# Designing a minibinder for a Gammaproteobacteria peptidase

The target is a peptidase from Gammaproteobacteria, possibly a single domain of it.

Target sequence: MIAALAAVAGLSGCVSNDTSGLLGAGMTAFEGVTLSKAELQAEASLSAKQMDTENKLSAPNSRYSKRLARLTEKLTSIDGTPLNFAVYESDEINAFAMPDGTVRVYSGLMDVMDDNELMAVIGHEVGHVKFEHSLNQYKTAYLTEAAKQAAASTGGVLGSLASSQYGDIGAKFLNAQFSQQDELESDSYGVEVLCQLGMDPYGAMRAQEKLMKHAGNGGGLFSSHPATDTRIEKARKAAAESSCGS

Starting binder: GLEEELERELEAIDAMTDEELDEFYREAERRARSPEQRRLIRKLARQPNRREIFKRAVVIAMKMLRSQ

Computed backbone of the complex, before any changes:
Amino acid sequence: MIAALAAVAGLSGCVSNDTSGLLGAGMTAFEGVTLSKAELQAEASLSAKQMDTENKLSAPNSRYSKRLARLTEKLTSIDGTPLNFAVYESDEINAFAMPDGTVRVYSGLMDVMDDNELMAVIGHEVGHVKFEHSLNQYKTAYLTEAAKQAAASTGGVLGSLASSQYGDIGAKFLNAQFSQQDELESDSYGVEVLCQLGMDPYGAMRAQEKLMKHAGNGGGLFSSHPATDTRIEKARKAAAESSCGS
Amino acid sequence: GLEEELERELEAIDAMTDEELDEFYREAERRARSPEQRRLIRKLARQPNRREIFKRAVVIAMKMLRSQ
Repeated sequence: MIAALAAVAGLSGCVSNDTSGLLGAGMTAFEGVTLSKAELQAEASLSAKQMDTENKLSAPNSRYSKRLARLTEKLTSIDGTPLNFAVYESDEINAFAMPDGTVRVYSGLMDVMDDNELMAVIGHEVGHVKFEHSLNQYKTAYLTEAAKQAAASTGGVLGSLASSQYGDIGAKFLNAQFSQQDELESDSYGVEVLCQLGMDPYGAMRAQEKLMKHAGNGGGLFSSHPATDTRIEKARKAAAESSCGS
Repeated sequence: GLEEELERELEAIDAMTDEELDEFYREAERRARSPEQRRLIRKLARQPNRREIFKRAVVIAMKMLRSQ
């Protein structure tokens, strides 16, 4: 998204001694870059809350929620970040993890994955939290929305965003892609989680194969985490080399 | 393009007087959301290279947007 930096540049692009542009646009960039991990996690919690209101959360006693709870009963936190799991009822094949530890799994994904495959996806998402990929992705989405607010000449303050704006940040977070390096790092963690839980580590490879088969559905998990033949082969190799596969 | 816009922003920061930099850092401190952020901003404001720190923050923000 070019708009965030264009907005910053536009506010301060005059030849005059106009310091209001620098205080507004440059201040937004500086404030966002100086936010701590804990502050970004708190902001991500607000985005997660808004996203929950915009989706159909499955009832805690549903078959989806019971399955997810059983699979994740041992995943209570990761590196000091508490994990919170719930199901969104939707035909979309998707899942995500926010940097605050909010993890959401779509029932469309659950419908096409066995427990090993589903757990590989969940472990992959937790890997993004563990390695701070989600934190960096959220920070980028946050800075983008802050810049749009500054460009609208409303003089918005980052800490006073509306609920709909937190939803917009969440949507931008979901639609962005992780780097290939991030995907590979999280893939390896997904295999390790399977091993730690005594599950079949080849579930990671099979999950990737199924995601590739559903590539024609558009959007969702495929848009943010493109499956490739390279990722499938590396997942196979990681499983073969894992502590529980050798 | 985006790189031309970054160059203009960096030039604007280079043109700031020390008094304007003082005012920028005071306002940033005032807006800080937490004691931790405020302490960081206060520390940065006292650095001899505080202009370059501000320029670096803008570059970092731009790089994060380009990775989208």

However plausible they seem, all structures and binding effects here are predictions, not measurements.

## Design 1: Q68W

Does Q68W help or hurt predicted binding?

Result: Neither. The starting binder remains the incumbent, the best design so far.

Gln68, at the binder's C-terminus, rests against target Thr140. Tryptophan offers more nonpolar surface, but this design cannot be placed reliably on the target, so its contacts are unknown.

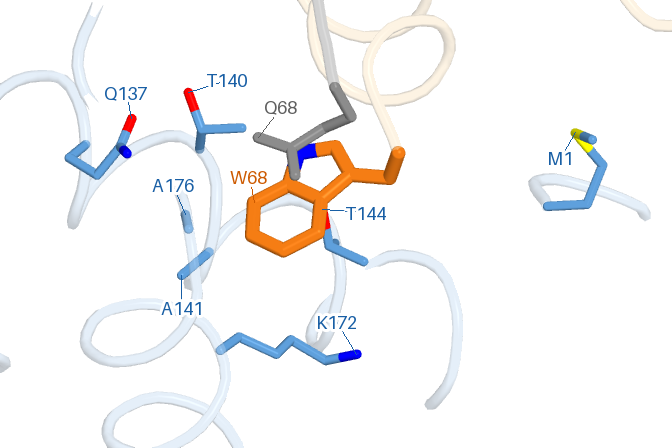
Q68W near target Thr140 and Thr144, with the old side chain gray, the new one orange and target residues blue. Here and below, any dashes link polar atoms that lie close in one sampled model; the description keeps to bonds found in a majority of the models.

## Design 2: I41M

Is it true that I41M would leave predicted binding unaffected?

Result: No, it would drop, and the incumbent stays.

Ile41, in the binder's third helix, lies against target Phe30. The methionine design has no dependable pose. Both side chains are hydrophobic, so shape may matter: branched isoleucine could fit the ring better than a longer, more flexible chain.

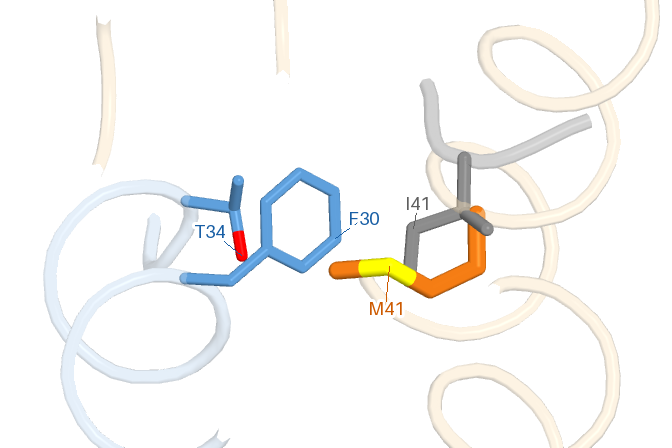
I41M beside target Phe30 and Thr34.

## Design 3: E9L

How does predicted binding shift, if at all, with E9L?

Result: It shifts upward, and this design becomes the incumbent.

Glu9, in the binder's first helix, touches target Val8 and Ala9 and hydrogen-bonds to the latter's backbone. With leucine, the binder repositions and this residue meets target Leu22, Leu23 and Gly26. That nonpolar helical surface probably suits leucine, which can be buried without the cost of stripping water from a charge.

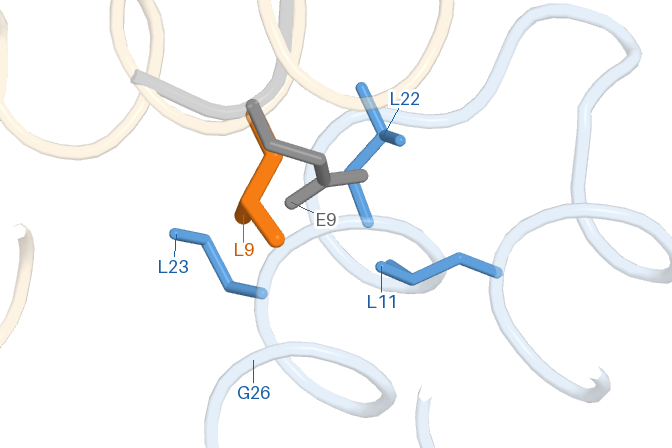
E9L near target Leu22, Leu23 and Gly26, with the old binder laid onto the new pose.

## Design 4: Q37R and L40R

Do Q37R and L40R together reduce the binder's predicted hold on the target?

Result: No, the modelled hold becomes firmer, and both are carried forward.

In the binder's third helix, Gln37 hydrogen-bonds to target Thr34 and the backbone of target Glu31, while Leu40 leans on that threonine. After the pose adjusts, each arginine forms a salt bridge with target Glu39 and a hydrogen bond to the target's Thr34 backbone. Positive, hydrogen-donating groups seem well matched to this acidic spot, though neither replacement can be credited separately.

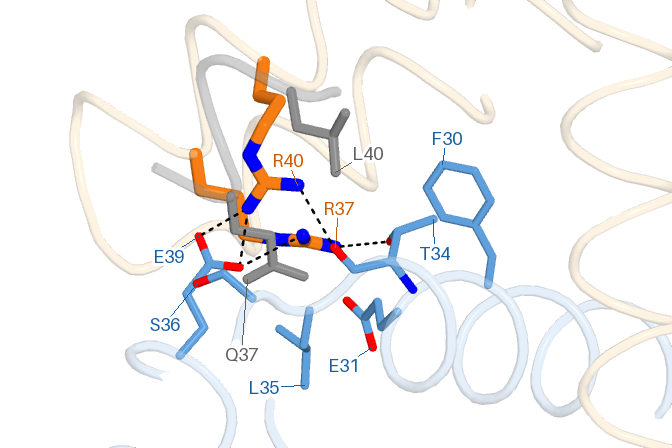
Q37R and L40R near target Thr34 and Glu39, with the old binder laid onto the new pose.

## Design 5: A57Y

Does A57Y help or hurt in the prediction?

Result: It helps, giving a new incumbent.

Ala57, in the binder's fourth helix, faces target Phe30 and Val33. Tyrosine keeps both and extends to target Thr34, plausibly filling space that alanine leaves empty. The pose also moves, bringing binder Leu2 and Glu5 against target Ala147 while Arg40 loses its backbone hydrogen bond, so the gain may not be purely local.

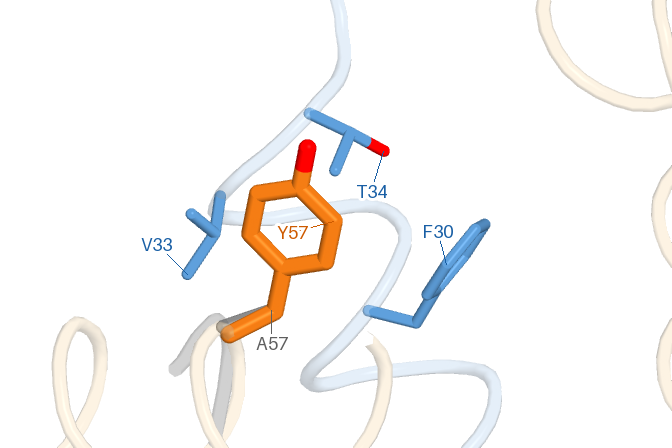
A57Y beside target Phe30, Val33 and Thr34.

## Design 6: A61Y

Is it true that A61Y would leave computed binding unchanged?

Result: No, it would drop steeply. The incumbent stays.

Ala61, in the binder's fourth helix, touches target Leu143. Tyrosine adds target Ala29, Val33 and Ala147, but the binder shifts, and its Leu2 and Glu5 lose their contacts around target Ala147. With these neighbours, the ring may gain its place at the first helix's expense.

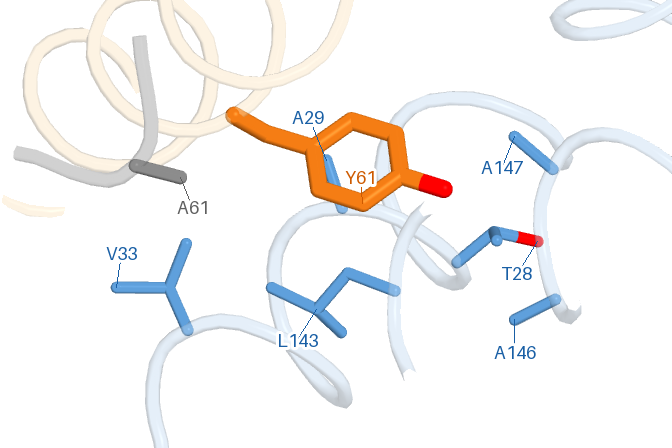
A61Y among target Ala29, Val33, Leu143 and Ala147.

## Design 7: L9E

Which way, if any, does predicted binding shift with L9E?

Result: It shifts far downward, and leucine is kept.

Binder Leu9 lies on target Leu22 and Gly26. Restoring the original glutamate leaves the binder's placement uncertain. This agrees with design 3 and suggests that a carboxylate is unwelcome on this hydrophobic patch.

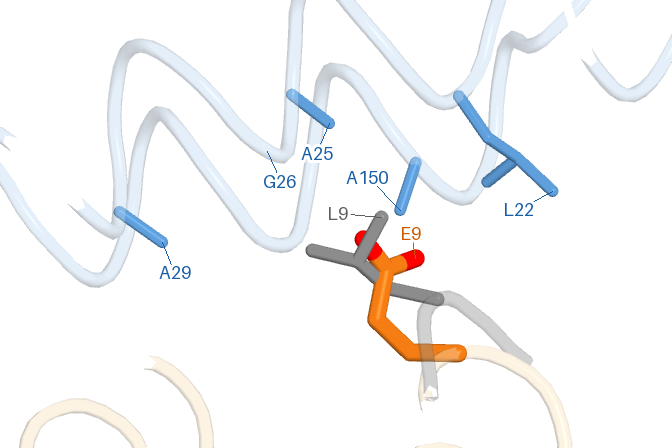
L9E near target Leu22 and Gly26, with the variant laid onto the earlier design's pose.

## Design 8: R37F

Does R37F loosen the binder's modelled hold?

Result: Yes, the predicted hold is greatly reduced. The incumbent stays.

Binder Arg37 hydrogen-bonds to target Thr34, touches Leu35 and pairs with Glu39. No trustworthy pose emerges with phenylalanine. Its ring can supply neither the charge nor the hydrogen bonds, which probably explains the loss.

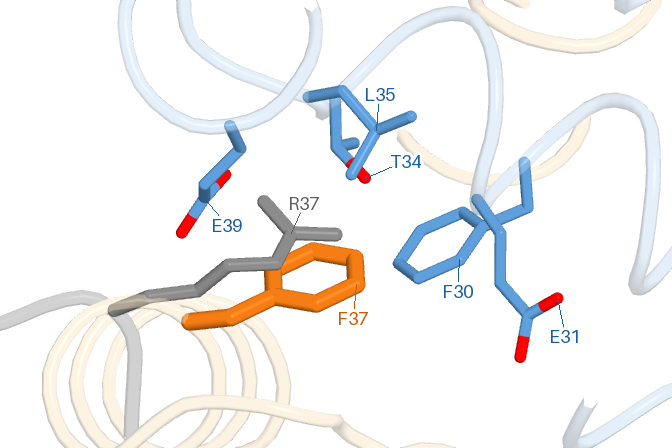
R37F near target Thr34, Leu35 and Glu39.

## Design 9: S34T, A61Y and M64T

Do S34T, A61Y and M64T together help or hurt predicted binding?

Result: They help, and all three enter the incumbent.

Binder position 34, in a loop, only grazes target Glu39 as either serine or threonine. In the fourth helix, Ala61 touches target Leu143; Tyr61 also reaches Thr28, Ala29 and Val33 and hydrogen-bonds to the backbones of Leu143 and Ala147. Met64 contacts target Lys139 and Leu143, whereas Thr64 contacts Thr140 and Leu143. The pose shifts, and binder Leu2 gains target Ala25 and Ala150.

A61Y alone fares badly in design 6, so its companions make the difference. The shorter Thr64 may let the ring settle, but its effect is not separated from that of S34T.

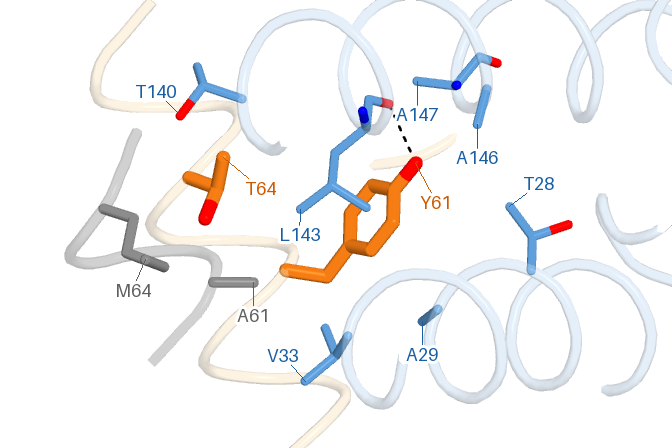
A61Y and M64T near target Ala29, Val33, Thr140, Leu143 and Ala147.

## Design 10: L9A and A12V

Is it true that L9A with A12V would leave predicted binding as it is?

Result: No, it would fall. Neither is kept.

In the binder's first helix, Leu9 rests on target Leu22, which Ala12 only brushes. Afterwards, Val12 meets Leu22, but Ala9 has no lasting contact, and binder Leu2 leaves target Ala25 and Ala150. Valine apparently cannot make up for the missing leucine, although the replacements are not tested apart.

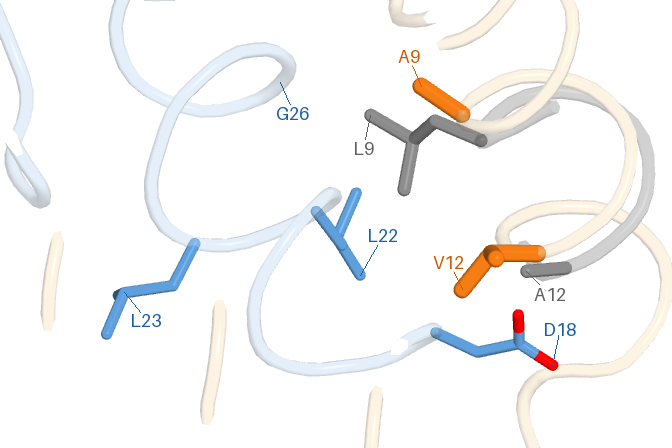
L9A and A12V near target Leu22, Leu23 and Gly26.

## Design 11: A28Q

How does computed binding shift, if at all, with A28Q?

Result: It shifts sharply downward, and the incumbent stands.

Ala28, in the binder's second helix, nestles against target Met27 and Phe30. The glutamine design yields no reliable arrangement. A longer, polar side chain probably crowds a nonpolar spot where a methyl group fits.

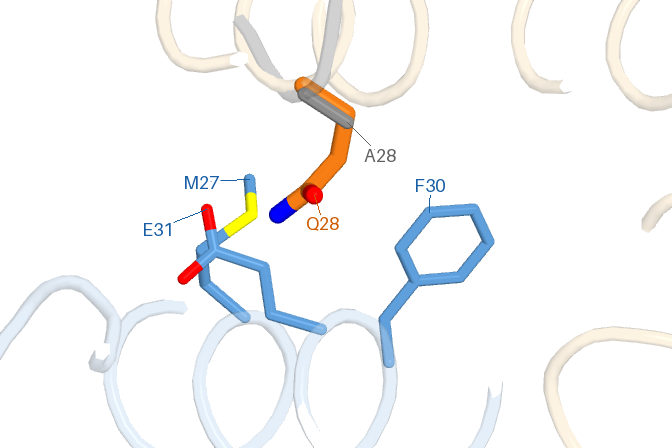
A28Q near target Met27 and Phe30, with the variant laid onto the earlier design's pose.

## Design 12: T34E and R37H

Do T34E and R37H together weaken the predicted hold?

Result: Yes, considerably. Both are discarded.

Binder Glu34, like the threonine before it, only skims target Glu39. Binder His37 keeps a hydrogen bond to target Thr34 and makes a backbone hydrogen bond with Glu39, but lacks arginine's salt bridge and its contact with target Leu158. Binder Leu2 also loses its alanine contacts. Removing a positive charge and adding a negative one near Glu39 could each contribute.

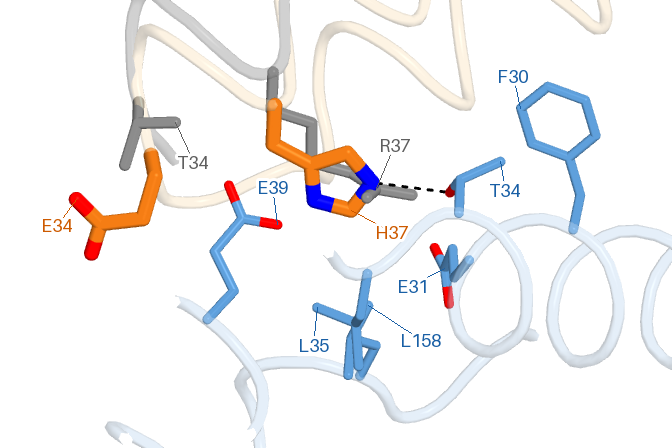
T34E and R37H near target Thr34, Leu35, Glu39 and Leu158.

## Design 13: I60L

Does I60L help or hurt modelled binding?

Result: It hurts, so isoleucine stays.

Either side chain touches target Val33 from the binder's fourth helix, so the local contacts do not explain the decline. Farther away, binder Leu2 loses target Ala25, Ala147 and Ala150, possibly because the changed branching alters how the helices sit.

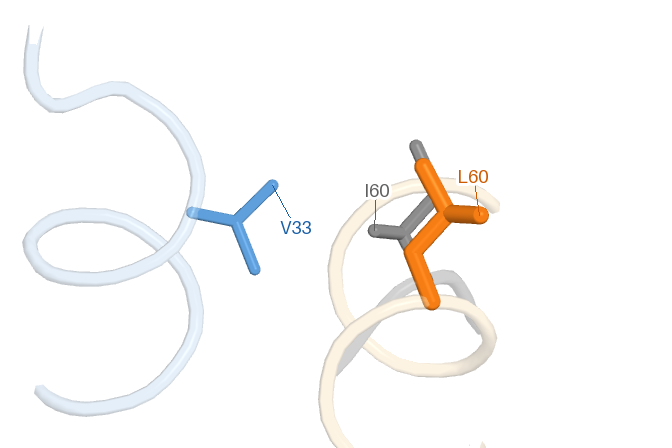
I60L beside target Val33.

## Design 14: E20Y

Is it true that E20Y would have no effect on predicted binding?

Result: No, it would drop markedly. The incumbent stays.

Glu20, in the binder's second helix, has only a glancing contact with target Leu11. Tyrosine reaches target Ala9 and Leu23, while binder Leu2 and Leu6 lose target Ala25 and binder Arg31 loses target Gly156. The ring may disturb the wider fit, though these changes hardly account for so large a decline.

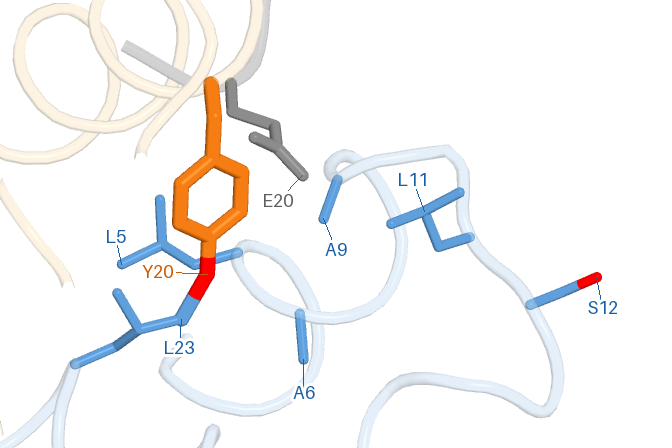
E20Y near target Ala9, Leu11 and Leu23.

## Design 15: L9W and R31L

Where does predicted binding go with L9W and R31L together?

Result: It goes far down, and neither is carried forward.

Binder Leu9 contacts target Leu22. Binder Arg31, in the second helix, lies along target Met27 and Gly156, forms a salt bridge with Glu31 and hydrogen-bonds to the Gly155 backbone. The new design has no credible pose. Tryptophan may be too bulky, and leucine cannot make arginine's polar bonds; either could be responsible.

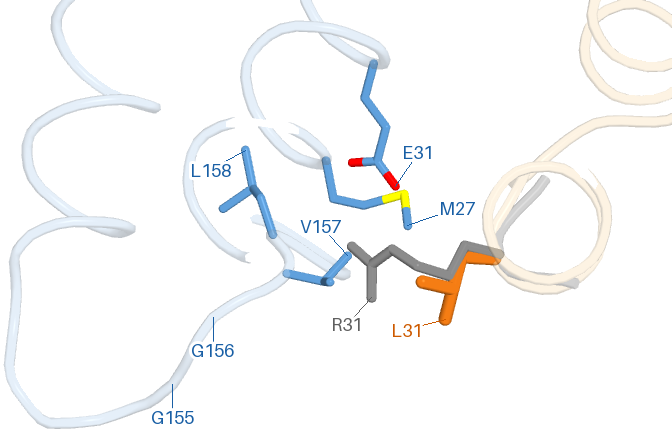
R31L near target Met27, Glu31, Gly155 and Gly156.

## Design 16: F24I and Y57F

Do F24I and Y57F together reduce the computed hold?

Result: Yes, the predicted hold is much reduced. The incumbent stays.

Phe24, in the binder's second helix, covers target Gly26, Met27 and Phe30, while binder Tyr57 spans target Phe30, Val33 and Thr34. After the replacements, the binder's position is unresolved. Losing the broad ring at 24 is a plausible cause, but losing the hydroxyl at 57 cannot be excluded.

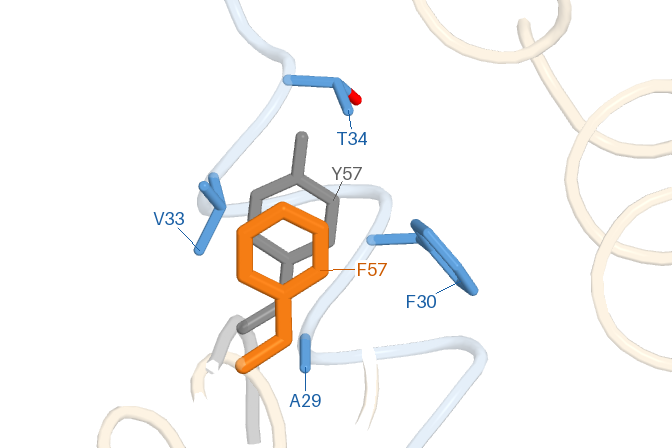
Y57F beside target Phe30, Val33 and Thr34.

## Design 17: R31V

Does R31V help or hurt predicted binding?

Result: It hurts badly, and arginine is retained.

This design also lacks a reliable pose. Valine is uncharged and short, so it cannot reproduce binder Arg31's salt bridge to target Glu31 or its hydrogen bond to the Gly155 backbone. As the only replacement, it shows that position 31 matters in the predictions, and suggests that R31L contributes to the decline in design 15.

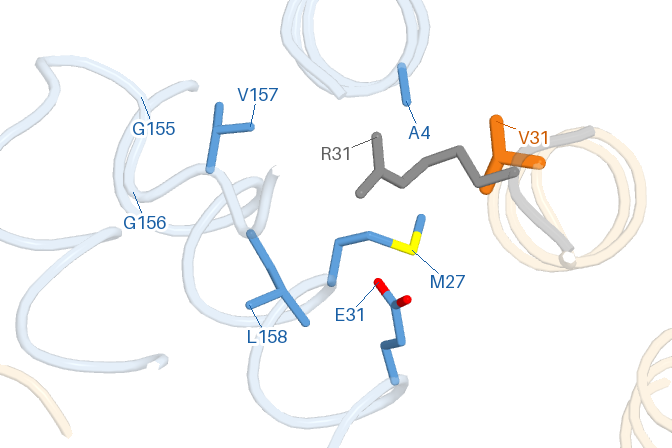
R31V near target Met27, Glu31, Gly155 and Gly156.

## What this target wants from a binder

Design 9 is the best overall, with a confidently modelled interface and far better predicted binding than the start. It carries E9L, S34T, Q37R, L40R, A57Y, A61Y and M64T.

Final binder: GLEEELERLLEAIDAMTDEELDEFYREAERRARTPERRRRIRKLARQPNRREIFKRYVVIYMKTLRSQ

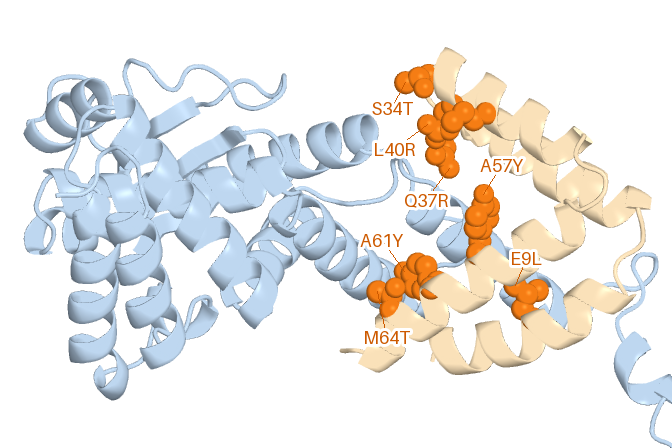
The final complex, with the target pale blue, the binder pale orange and side chains that differ from the start as orange spheres.

The predictions favor a closely fitted, largely hydrophobic surface along the target helix from Leu22 to Thr34. On the binder, that means leucine at 9, small alanine at 28, isoleucine at 41 and 60, and tyrosine at 57. Phe24 belongs to this surface too, though it is never replaced alone. Tyr61 bridges to the target helix bearing Leu143, but is favored only alongside threonines at binder positions 34 and 64.

At the polar edge, the predictions favor arginines: binder position 31 for target Glu31 and the Gly155 backbone, and positions 37 and 40, introduced together, for target Thr34 and Glu39.

They disfavor a negative charge at binder position 9, a longer polar residue at 28, tyrosine at 20 and nonpolar side chains at 31 or 37. Even conservative swaps at 41 and 60 are costly in the models, and extra local contacts are no guarantee of predicted gain, particularly when the binder's first helix loses contacts elsewhere.